Biochemist: The target is a plasmid stabilization protein from Gammaproteobacteria: MSLSINILRGAEQDLNDLKKYLLREFSVGAWQNSYQLIKQGLAQISSFPESGSIPPELEHLGFSNYKQIIVGKNRIIYELNNAAIYVHIICDVRRDMPTLLNKRLFLS

The starting binder is a nanobody, numbered sequentially along its chain: QVQLQESGGGLVQAGGSLRLSCAASGSISSFQSVGWYRQAPGKLRELVAAIFSDGTTGYADSVKGRFTISRDNAKNTVYLQMNSLKAEDTAVYYCNADPFDLTNINNYWGQGTQVTVSS

Here is the predicted structure of the unmutated complex.
Amino acid sequence: MSLSINILRGAEQDLNDLKKYLLREFSVGAWQNSYQLIKQGLAQISSFPESGSIPPELEHLGFSNYKQIIVGKNRIIYELNNAAIYVHIICDVRRDMPTLLNKRLFLS
Amino acid sequence: QVQLQESGGGLVQAGGSLRLSCAASGSISSFQSVGWYRQAPGKLRELVAAIFSDGTTGYADSVKGRFTISRDNAKNTVYLQMNSLKAEDTAVYYCNADPFDLTNINNYWGQGTQVTVSS
């Protein structure tokens, strides 16, 4: 049985920002391809929630319930608990993660 | 379950115009995108134009400046206005709707409408 996925407000905004960036800097095809890969990644997370890895930026902090997967040029950072999956971040793999993670996981 | 029905295809001379319509059996304002793809014989299907839930639009480079996508939410219909048509625009044109459900990888497709541009 697949776990439910909850897309948090920050991750919804990340997806909108990615759309705007890709449409401006690349193409409508690039955005649609990235969106489909993100959907496929979320389906993978729902079926195999333990298959993600610990984000390197969190490795030294001991947060074992946060995981990531890479889909195309983006990473999806999610929280796994007993009942559900919470998607916190969807961003380019090259993004400056310490500031974003602090804002999304600790200050909000 | 949303069903999509394309119309407006046909035969047109180069330089001419056509307007394609995609009528949906349900609300189109709730989709992440509604778009037009085209496929010529022996070619891969390619995305031509899309309109997104926030009203932004995107176009393939090959059609920018000549094609315009628009929607009418009250009629649950998306339009593709095709101007300055060229022989290379000849293809079957398909409407596609991509739902907001991020865990559903399936999209909705119409049956297609033939556009033939004669020189």

Structural biologist: None of these binders has been made or tested; every structure and binding effect is a prediction.

Biochemist: Binder Phe100, in CDR3, only grazes target Tyr35. Does the F100I variant enhance predicted binding?

Structural biologist: Yes, it does, and it becomes the baseline. Ile100 makes a backbone hydrogen bond to Tyr35. Since that bond involves the main chain, the smaller, branched side chain may help by letting the loop settle differently.

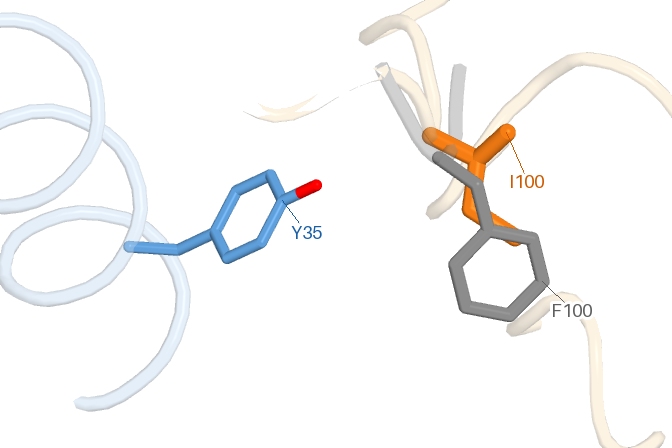
F100I beside target Tyr35, with the old side chain gray, the new one orange and target residues blue. The close-ups each come from a single predicted structure, whose polar contacts are dashed; the text counts only contacts that most of the models share.

Biochemist: Binder Phe52, in CDR2, rests against target Lys19, Leu23, Val28 and Trp31, while the CDR3 Asn104 has a backbone hydrogen bond to target Lys39. I only have budget for predicted improvements. Does F52M with N104S qualify?

Structural biologist: It doesn't; predicted binding goes down. Met52 touches Lys19, Lys20 and Leu23 but leaves Val28 and Trp31, and Ser104 has no stable contact. The binder shifts, gaining polar links to Lys19 and Lys20 while its own Gln32 loses its partners. A flexible methionine may locate the binder less well than a flat ring, though either substitution could be responsible.

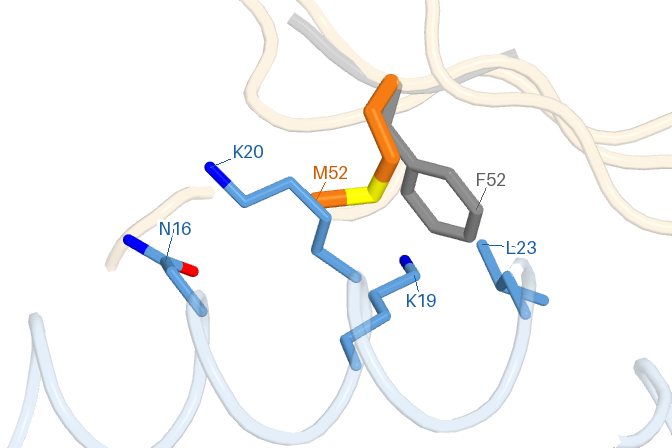
F52M near target Lys19, Lys20 and Leu23, with the old binder laid onto the new pose.

Biochemist: Identify the impact of F52L with Y59A, which changes that same phenylalanine and a CDR2 tyrosine that brushes target Val28.

Structural biologist: Predicted binding strength decreases sharply, and no reliable complex emerges. Leucine is hydrophobic but may not cover the patch as a ring does. Removing most of Tyr59 could matter too.

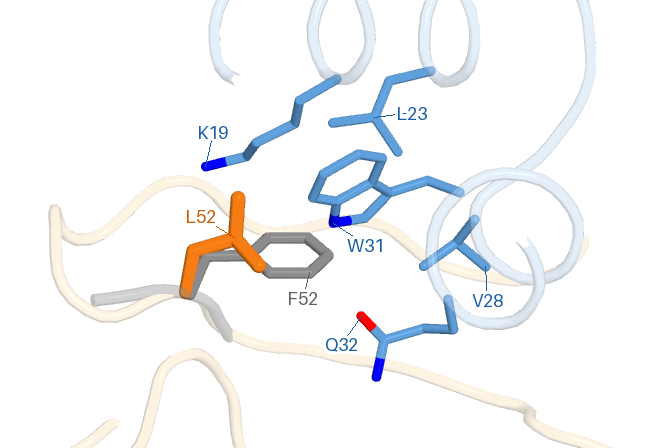
F52L near target Lys19, Leu23, Val28 and Trp31, with the variant laid onto the earlier pose.

Biochemist: The backbone of binder Pro99, in CDR3, hydrogen-bonds to target Tyr35 and Lys39. Say whether P99V raises predicted binding.

Structural biologist: It doesn't; it lowers it greatly, leaving the binder's placement uncertain. Proline restricts backbone rotation, so it probably holds the loop in a shape that valine cannot maintain.

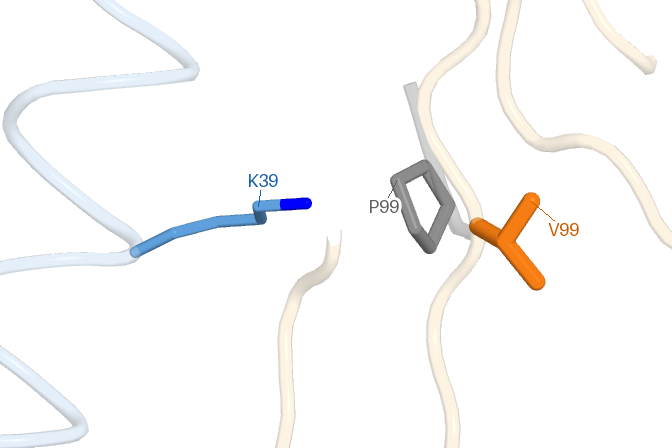
P99V near target Lys39, with the variant laid onto the earlier pose.

Biochemist: Does P99M, at that same proline, enhance binding?

Structural biologist: No, it is predicted to reduce binding severely, again without a dependable pose. Branched and unbranched hydrophobic side chains fare alike, which points to the proline ring's effect on the backbone.

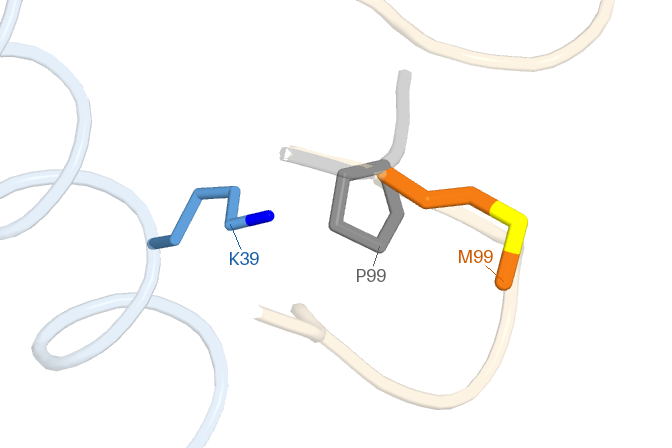
P99M near target Lys39, with the variant laid onto the earlier pose.

Biochemist: Binder Asp98, in CDR3, lies against target Tyr35, hydrogen-bonds to Gln36 and forms a salt bridge with Lys39. Does D98T, together with F52H at the hydrophobic patch, qualify for my budget?

Structural biologist: It doesn't; modelled binding falls steeply, and no convincing arrangement remains. Threonine removes the charge that suits Lys39, and histidine brings a more polar ring to a largely nonpolar surface. Either could be costly.

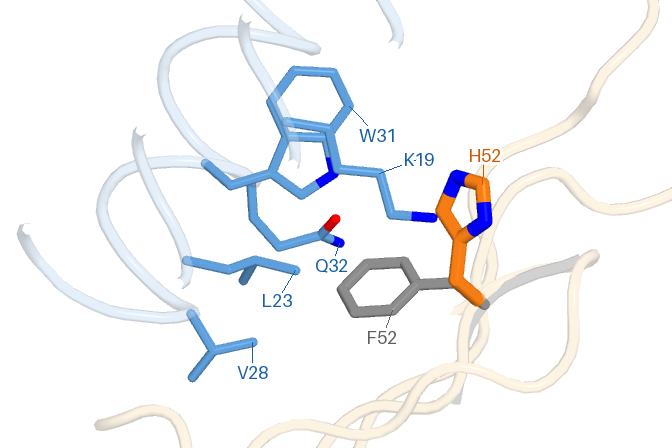
F52H near target Lys19, Leu23, Val28 and Trp31, with the variant laid onto the earlier pose.

Biochemist: In CDR2, binder Asp54 forms a salt bridge with target Lys19, and Tyr59 skims Val28. What is the impact of D54N with Y59W?

Structural biologist: Computed binding strength drops a long way, and the binder cannot be placed with confidence. Asparagine has aspartate's size without its charge, so the salt bridge is a plausible casualty. The bulky tryptophan may also contribute.

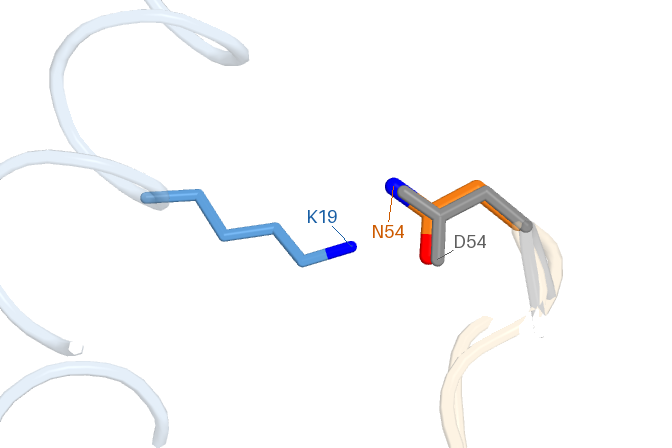
D54N near target Lys19, with the variant laid onto the earlier pose.

Biochemist: The binder's Gln32, in CDR1, hydrogen-bonds to the target's Trp31 and Gln32 and touches Tyr35. Its CDR3 Asn107 hydrogen-bonds to target Gln36. Say whether Q32Y with N107Q raises binding.

Structural biologist: It does in the prediction, and both substitutions join the baseline. Tyr32 packs against Trp31 and Tyr35, and Gln107 keeps the Gln36 bond. Binder Asp98 gains a hydrogen bond to target Gln32, while binder Ser33 and Pro99 lose their hydrogen bonds to the target. An aromatic ring plausibly suits two aromatic neighbors, but the substitutions share the credit.

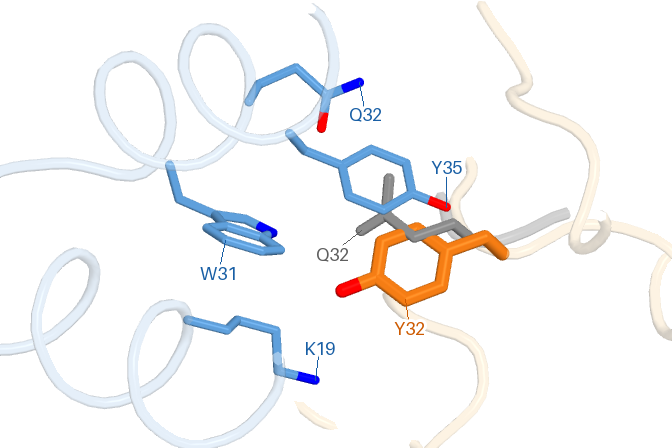
Q32Y among target Lys19, Trp31, Gln32 and Tyr35.

Biochemist: Binder Leu102, in CDR3, now sits against target Leu15, Tyr35 and Leu42, and Gly58, in CDR2, just reaches Val28. Does the G58N and L102V variant enhance binding?

Structural biologist: No, predicted binding is much weaker, with no trustworthy pose. Valine may be too short to reach leucine's partners, or asparagine may not fit where glycine does.

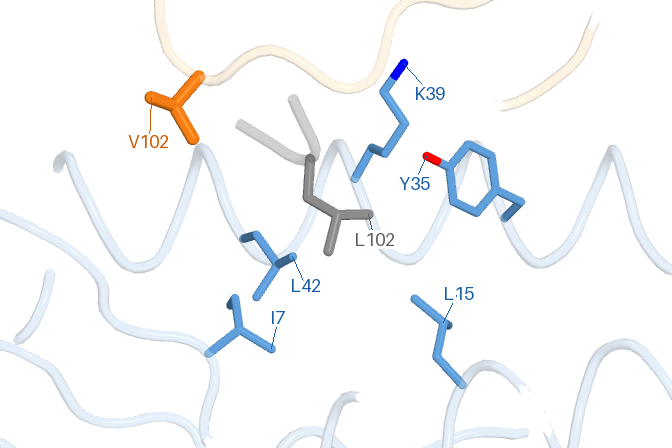
L102V near target Leu15, Tyr35 and Leu42, with the variant laid onto the earlier pose.

Biochemist: In this baseline, binder Ile100 has no lasting target contact, and Asn104 keeps its backbone bond to Lys39. Does I100L with N104W earn a place in my budget?

Structural biologist: It doesn't; expected binding goes down. Leu100 makes no stable contact either, and Trp104 only grazes Lys39. The large ring adds almost no interface, and the lost backbone bond may explain the decline.

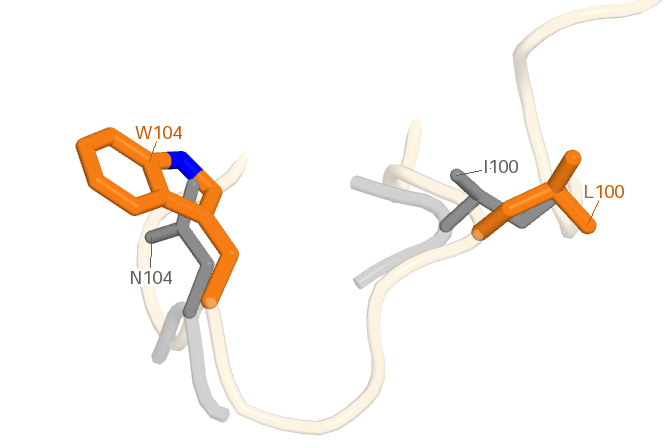
N104W and I100L, with no target residue close enough to be drawn.

Biochemist: Identify the impact of Y32D with I100Y. Binder Tyr32 leans on target Trp31 and Tyr35, while Ile100 stays mostly clear of the target.

Structural biologist: Predicted binding strength decreases. Asp32 keeps Tyr35 but loses Trp31, and Tyr100 finds no steady partner. Binder Ile105 picks up target Gln40, while binder Thr56 loses a hydrogen bond to Lys19. A small charged group probably covers the aromatic pair poorly, though Tyr100 may share the blame.

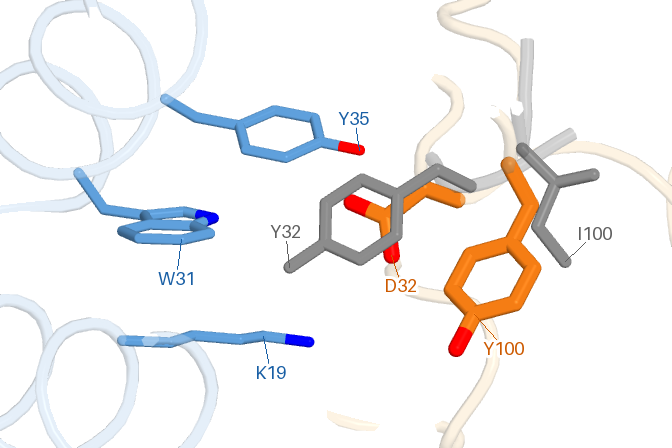
Y32D and I100Y, with target Lys19, Trp31 and Tyr35.

Biochemist: Target Lys19 has a salt bridge with binder Asp54 and a hydrogen bond with Thr56, also in CDR2. Say whether D54N with T56S raises binding.

Structural biologist: It doesn't; it lowers modelled binding drastically, and no pose is credible. Serine retains a hydroxyl, so the missing charge is the likelier cause. Both variants containing D54N fare this way, although neither isolates it.

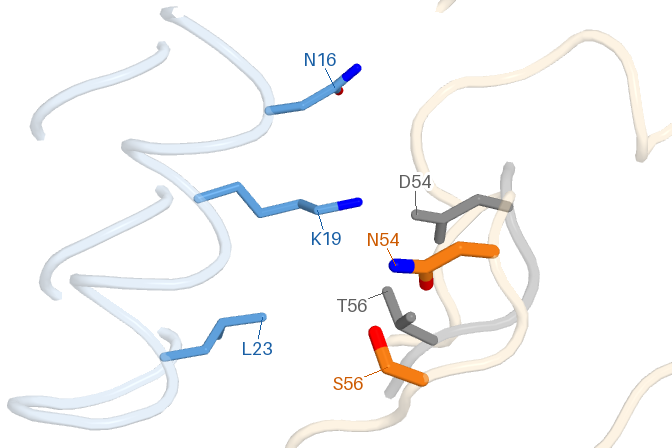
D54N and T56S with target Asn16, Lys19 and Leu23.

Biochemist: Binder Gln107 hydrogen-bonds to target Gln36. Does Q107T enhance binding?

Structural biologist: No, predicted binding is essentially unaltered, so the baseline keeps Gln107. The shorter threonine has no persistent contact, and binder Ile105 slips off Lys39. The bond from position 107 therefore seems dispensable.

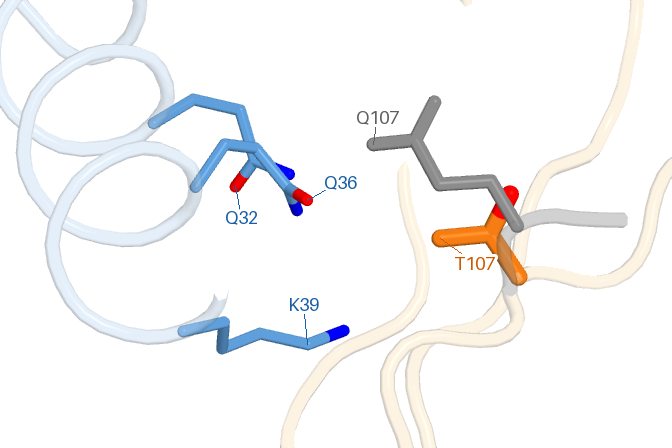
Q107T near target Gln32, Gln36 and Lys39.

Biochemist: In CDR3, binder Leu102 packs against target Leu15, Tyr35 and Leu42, and Ile105 against Lys39. Does L102H with I105T qualify for my budget?

Structural biologist: It qualifies; predicted binding goes up, and this becomes the baseline. His102 contacts Ile7, Leu15 and Tyr35 and hydrogen-bonds to Glu12 and Tyr35. Thr105 still touches Lys39, and binder Asn106 gains a backbone bond to it, while Gln107 lets go of Gln36. Histidine seems to suit a hydrophobic site with polar groups at its edge, but its contribution can't be separated from threonine's.

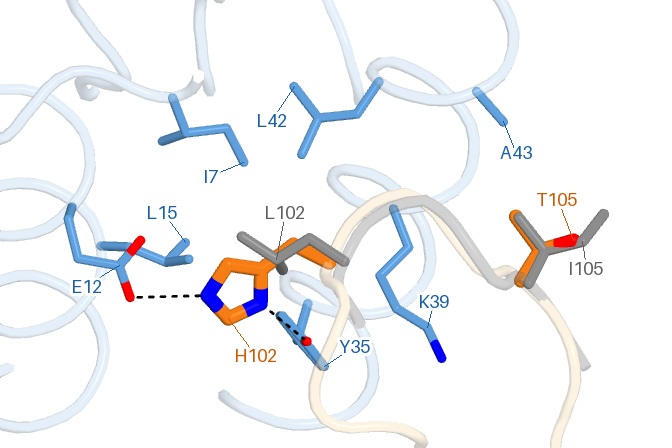
L102H and I105T, with target Ile7, Glu12, Leu15, Tyr35 and Lys39.

Biochemist: Binder Tyr32 contacts target Trp31 and Tyr35. Asp98 touches Tyr35 too, hydrogen-bonds to target Gln32 and Gln36, and pairs with Lys39. Identify the impact of Y32F with D98L.

Structural biologist: Computed binding strength decreases. Phe32 keeps both aromatic contacts, but Leu98 retains only Tyr35, and binder Asn104 and Asn106 lose their backbone bonds to Lys39. That suggests the cost comes mainly from replacing the carboxylate with a nonpolar group.

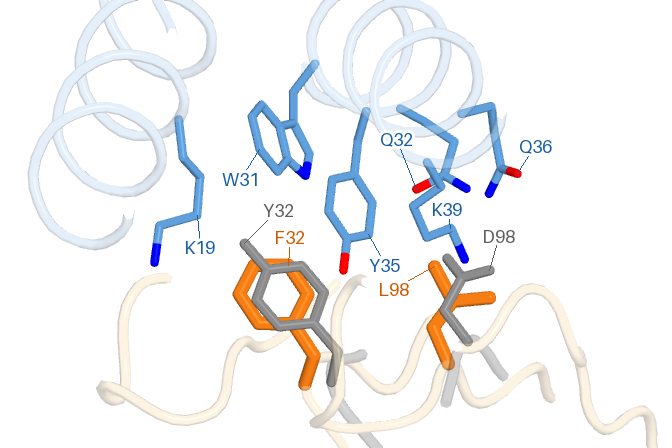
D98L and Y32F, with target Trp31, Gln32, Tyr35, Gln36 and Lys39.

Biochemist: Binder Asp98 and Asn104 both hold target Lys39, by charge and by backbone respectively. Say whether D98K with N104D raises binding.

Structural biologist: It doesn't; predicted binding is far lower. The pose shifts, neither new residue keeps a steady contact, and binder Asn106 also releases Lys39. Lys98 probably repels the target lysine, and a negative charge at 104 apparently cannot compensate.

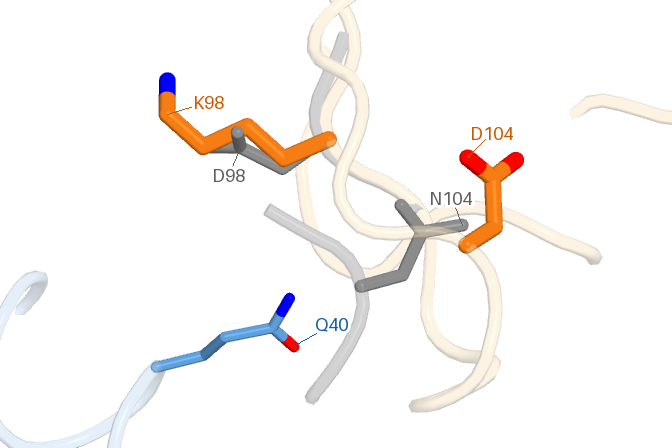
D98K and N104D with target Gln40, the old binder laid onto the new pose.

Biochemist: Binder Pro99 now only brushes target Tyr35 and Lys39, and Thr103, also in CDR3, rests on Ile5. Does P99G with T103L enhance binding?

Structural biologist: No, it reduces predicted binding. Leu103 reaches Leu42 as well as Ile5, but Gly99 has no stable contact and binder Asn106 loses its bond to Lys39. Extra loop flexibility may outweigh the added packing, in line with the other proline substitutions.

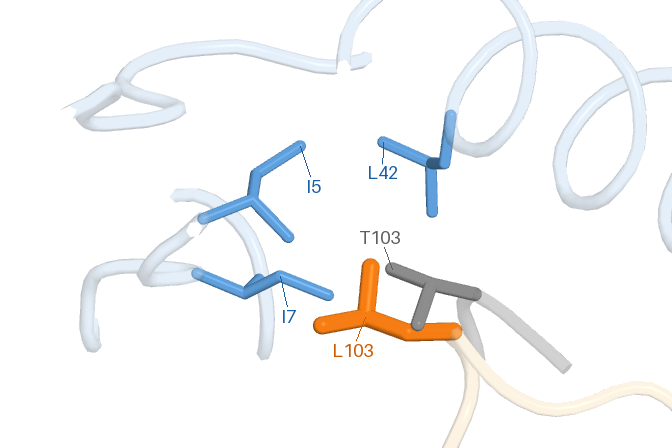
T103L near target Ile5, Ile7 and Leu42.

Biochemist: Binder Phe52 covers target Lys19, Leu23 and Trp31, and the Asn106 backbone bonds to Lys39. Does F52S with N106T qualify for my budget?

Structural biologist: It doesn't; expected binding goes down heavily, and no reliable complex forms in the model. Little serine probably leaves the hydrophobic patch uncovered, though Thr106 could also disturb CDR3.

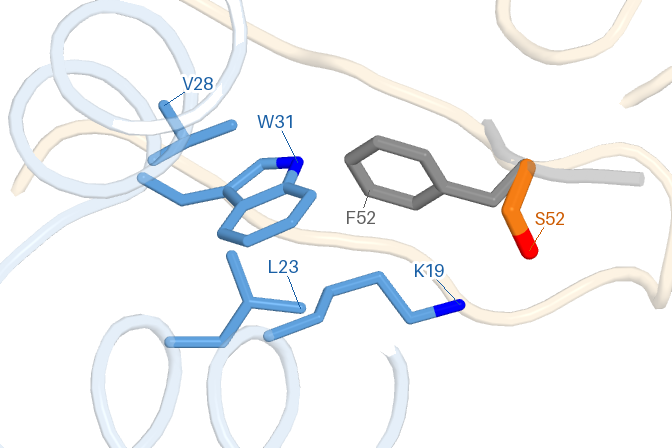
F52S near target Lys19, Leu23, Val28 and Trp31, with the variant laid onto the earlier pose.

Biochemist: Which design comes out best overall?

Structural biologist: The one carrying Q32Y, F100I, L102H, I105T and N107Q. It is predicted to bind far better than the start, with a confidently modelled interface. Its sequence is: QVQLQESGGGLVQAGGSLRLSCAASGSISSFYSVGWYRQAPGKLRELVAAIFSDGTTGYADSVKGRFTISRDNAKNTVYLQMNSLKAEDTAVYYCNADPIDHTNTNQYWGQGTQVTVSS

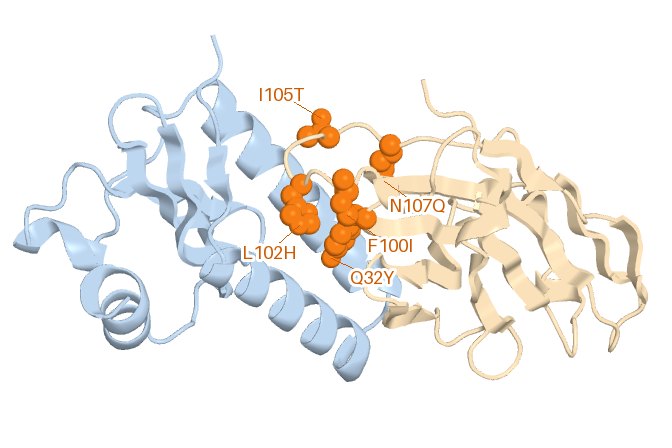
The final complex, with the target pale blue, the binder pale orange and side chains that differ from the start as orange spheres.

Biochemist: What does this target want from a binder?

Structural biologist: The predictions favor rings against its mostly helical face and acids opposite its lysines. That means binder Phe52 on target Leu23 and Trp31, an aromatic residue at binder position 32 against Trp31 and Tyr35, Asp54 facing target Lys19, and Asp98 facing Lys39 and the neighboring glutamines.

In CDR3, they favor Pro99 and Ile100, probably for loop shape, and backbone bonds from Asn104 and Asn106 to Lys39. His102, alongside Thr105, combines packing with hydrogen bonds to target Glu12 and Tyr35. Binder Thr103 on target Ile5 and framework Leu47 on target Val28 and Gln32 complete the interface, while position 107 appears tolerant.

They argue against replacing Pro99, neutralizing or reversing either aspartate, swapping Phe52 for something nonaromatic or polar, and shortening the side chain at 102. The proline lesson rests on single substitutions; the other cautions come from paired ones and are less certain.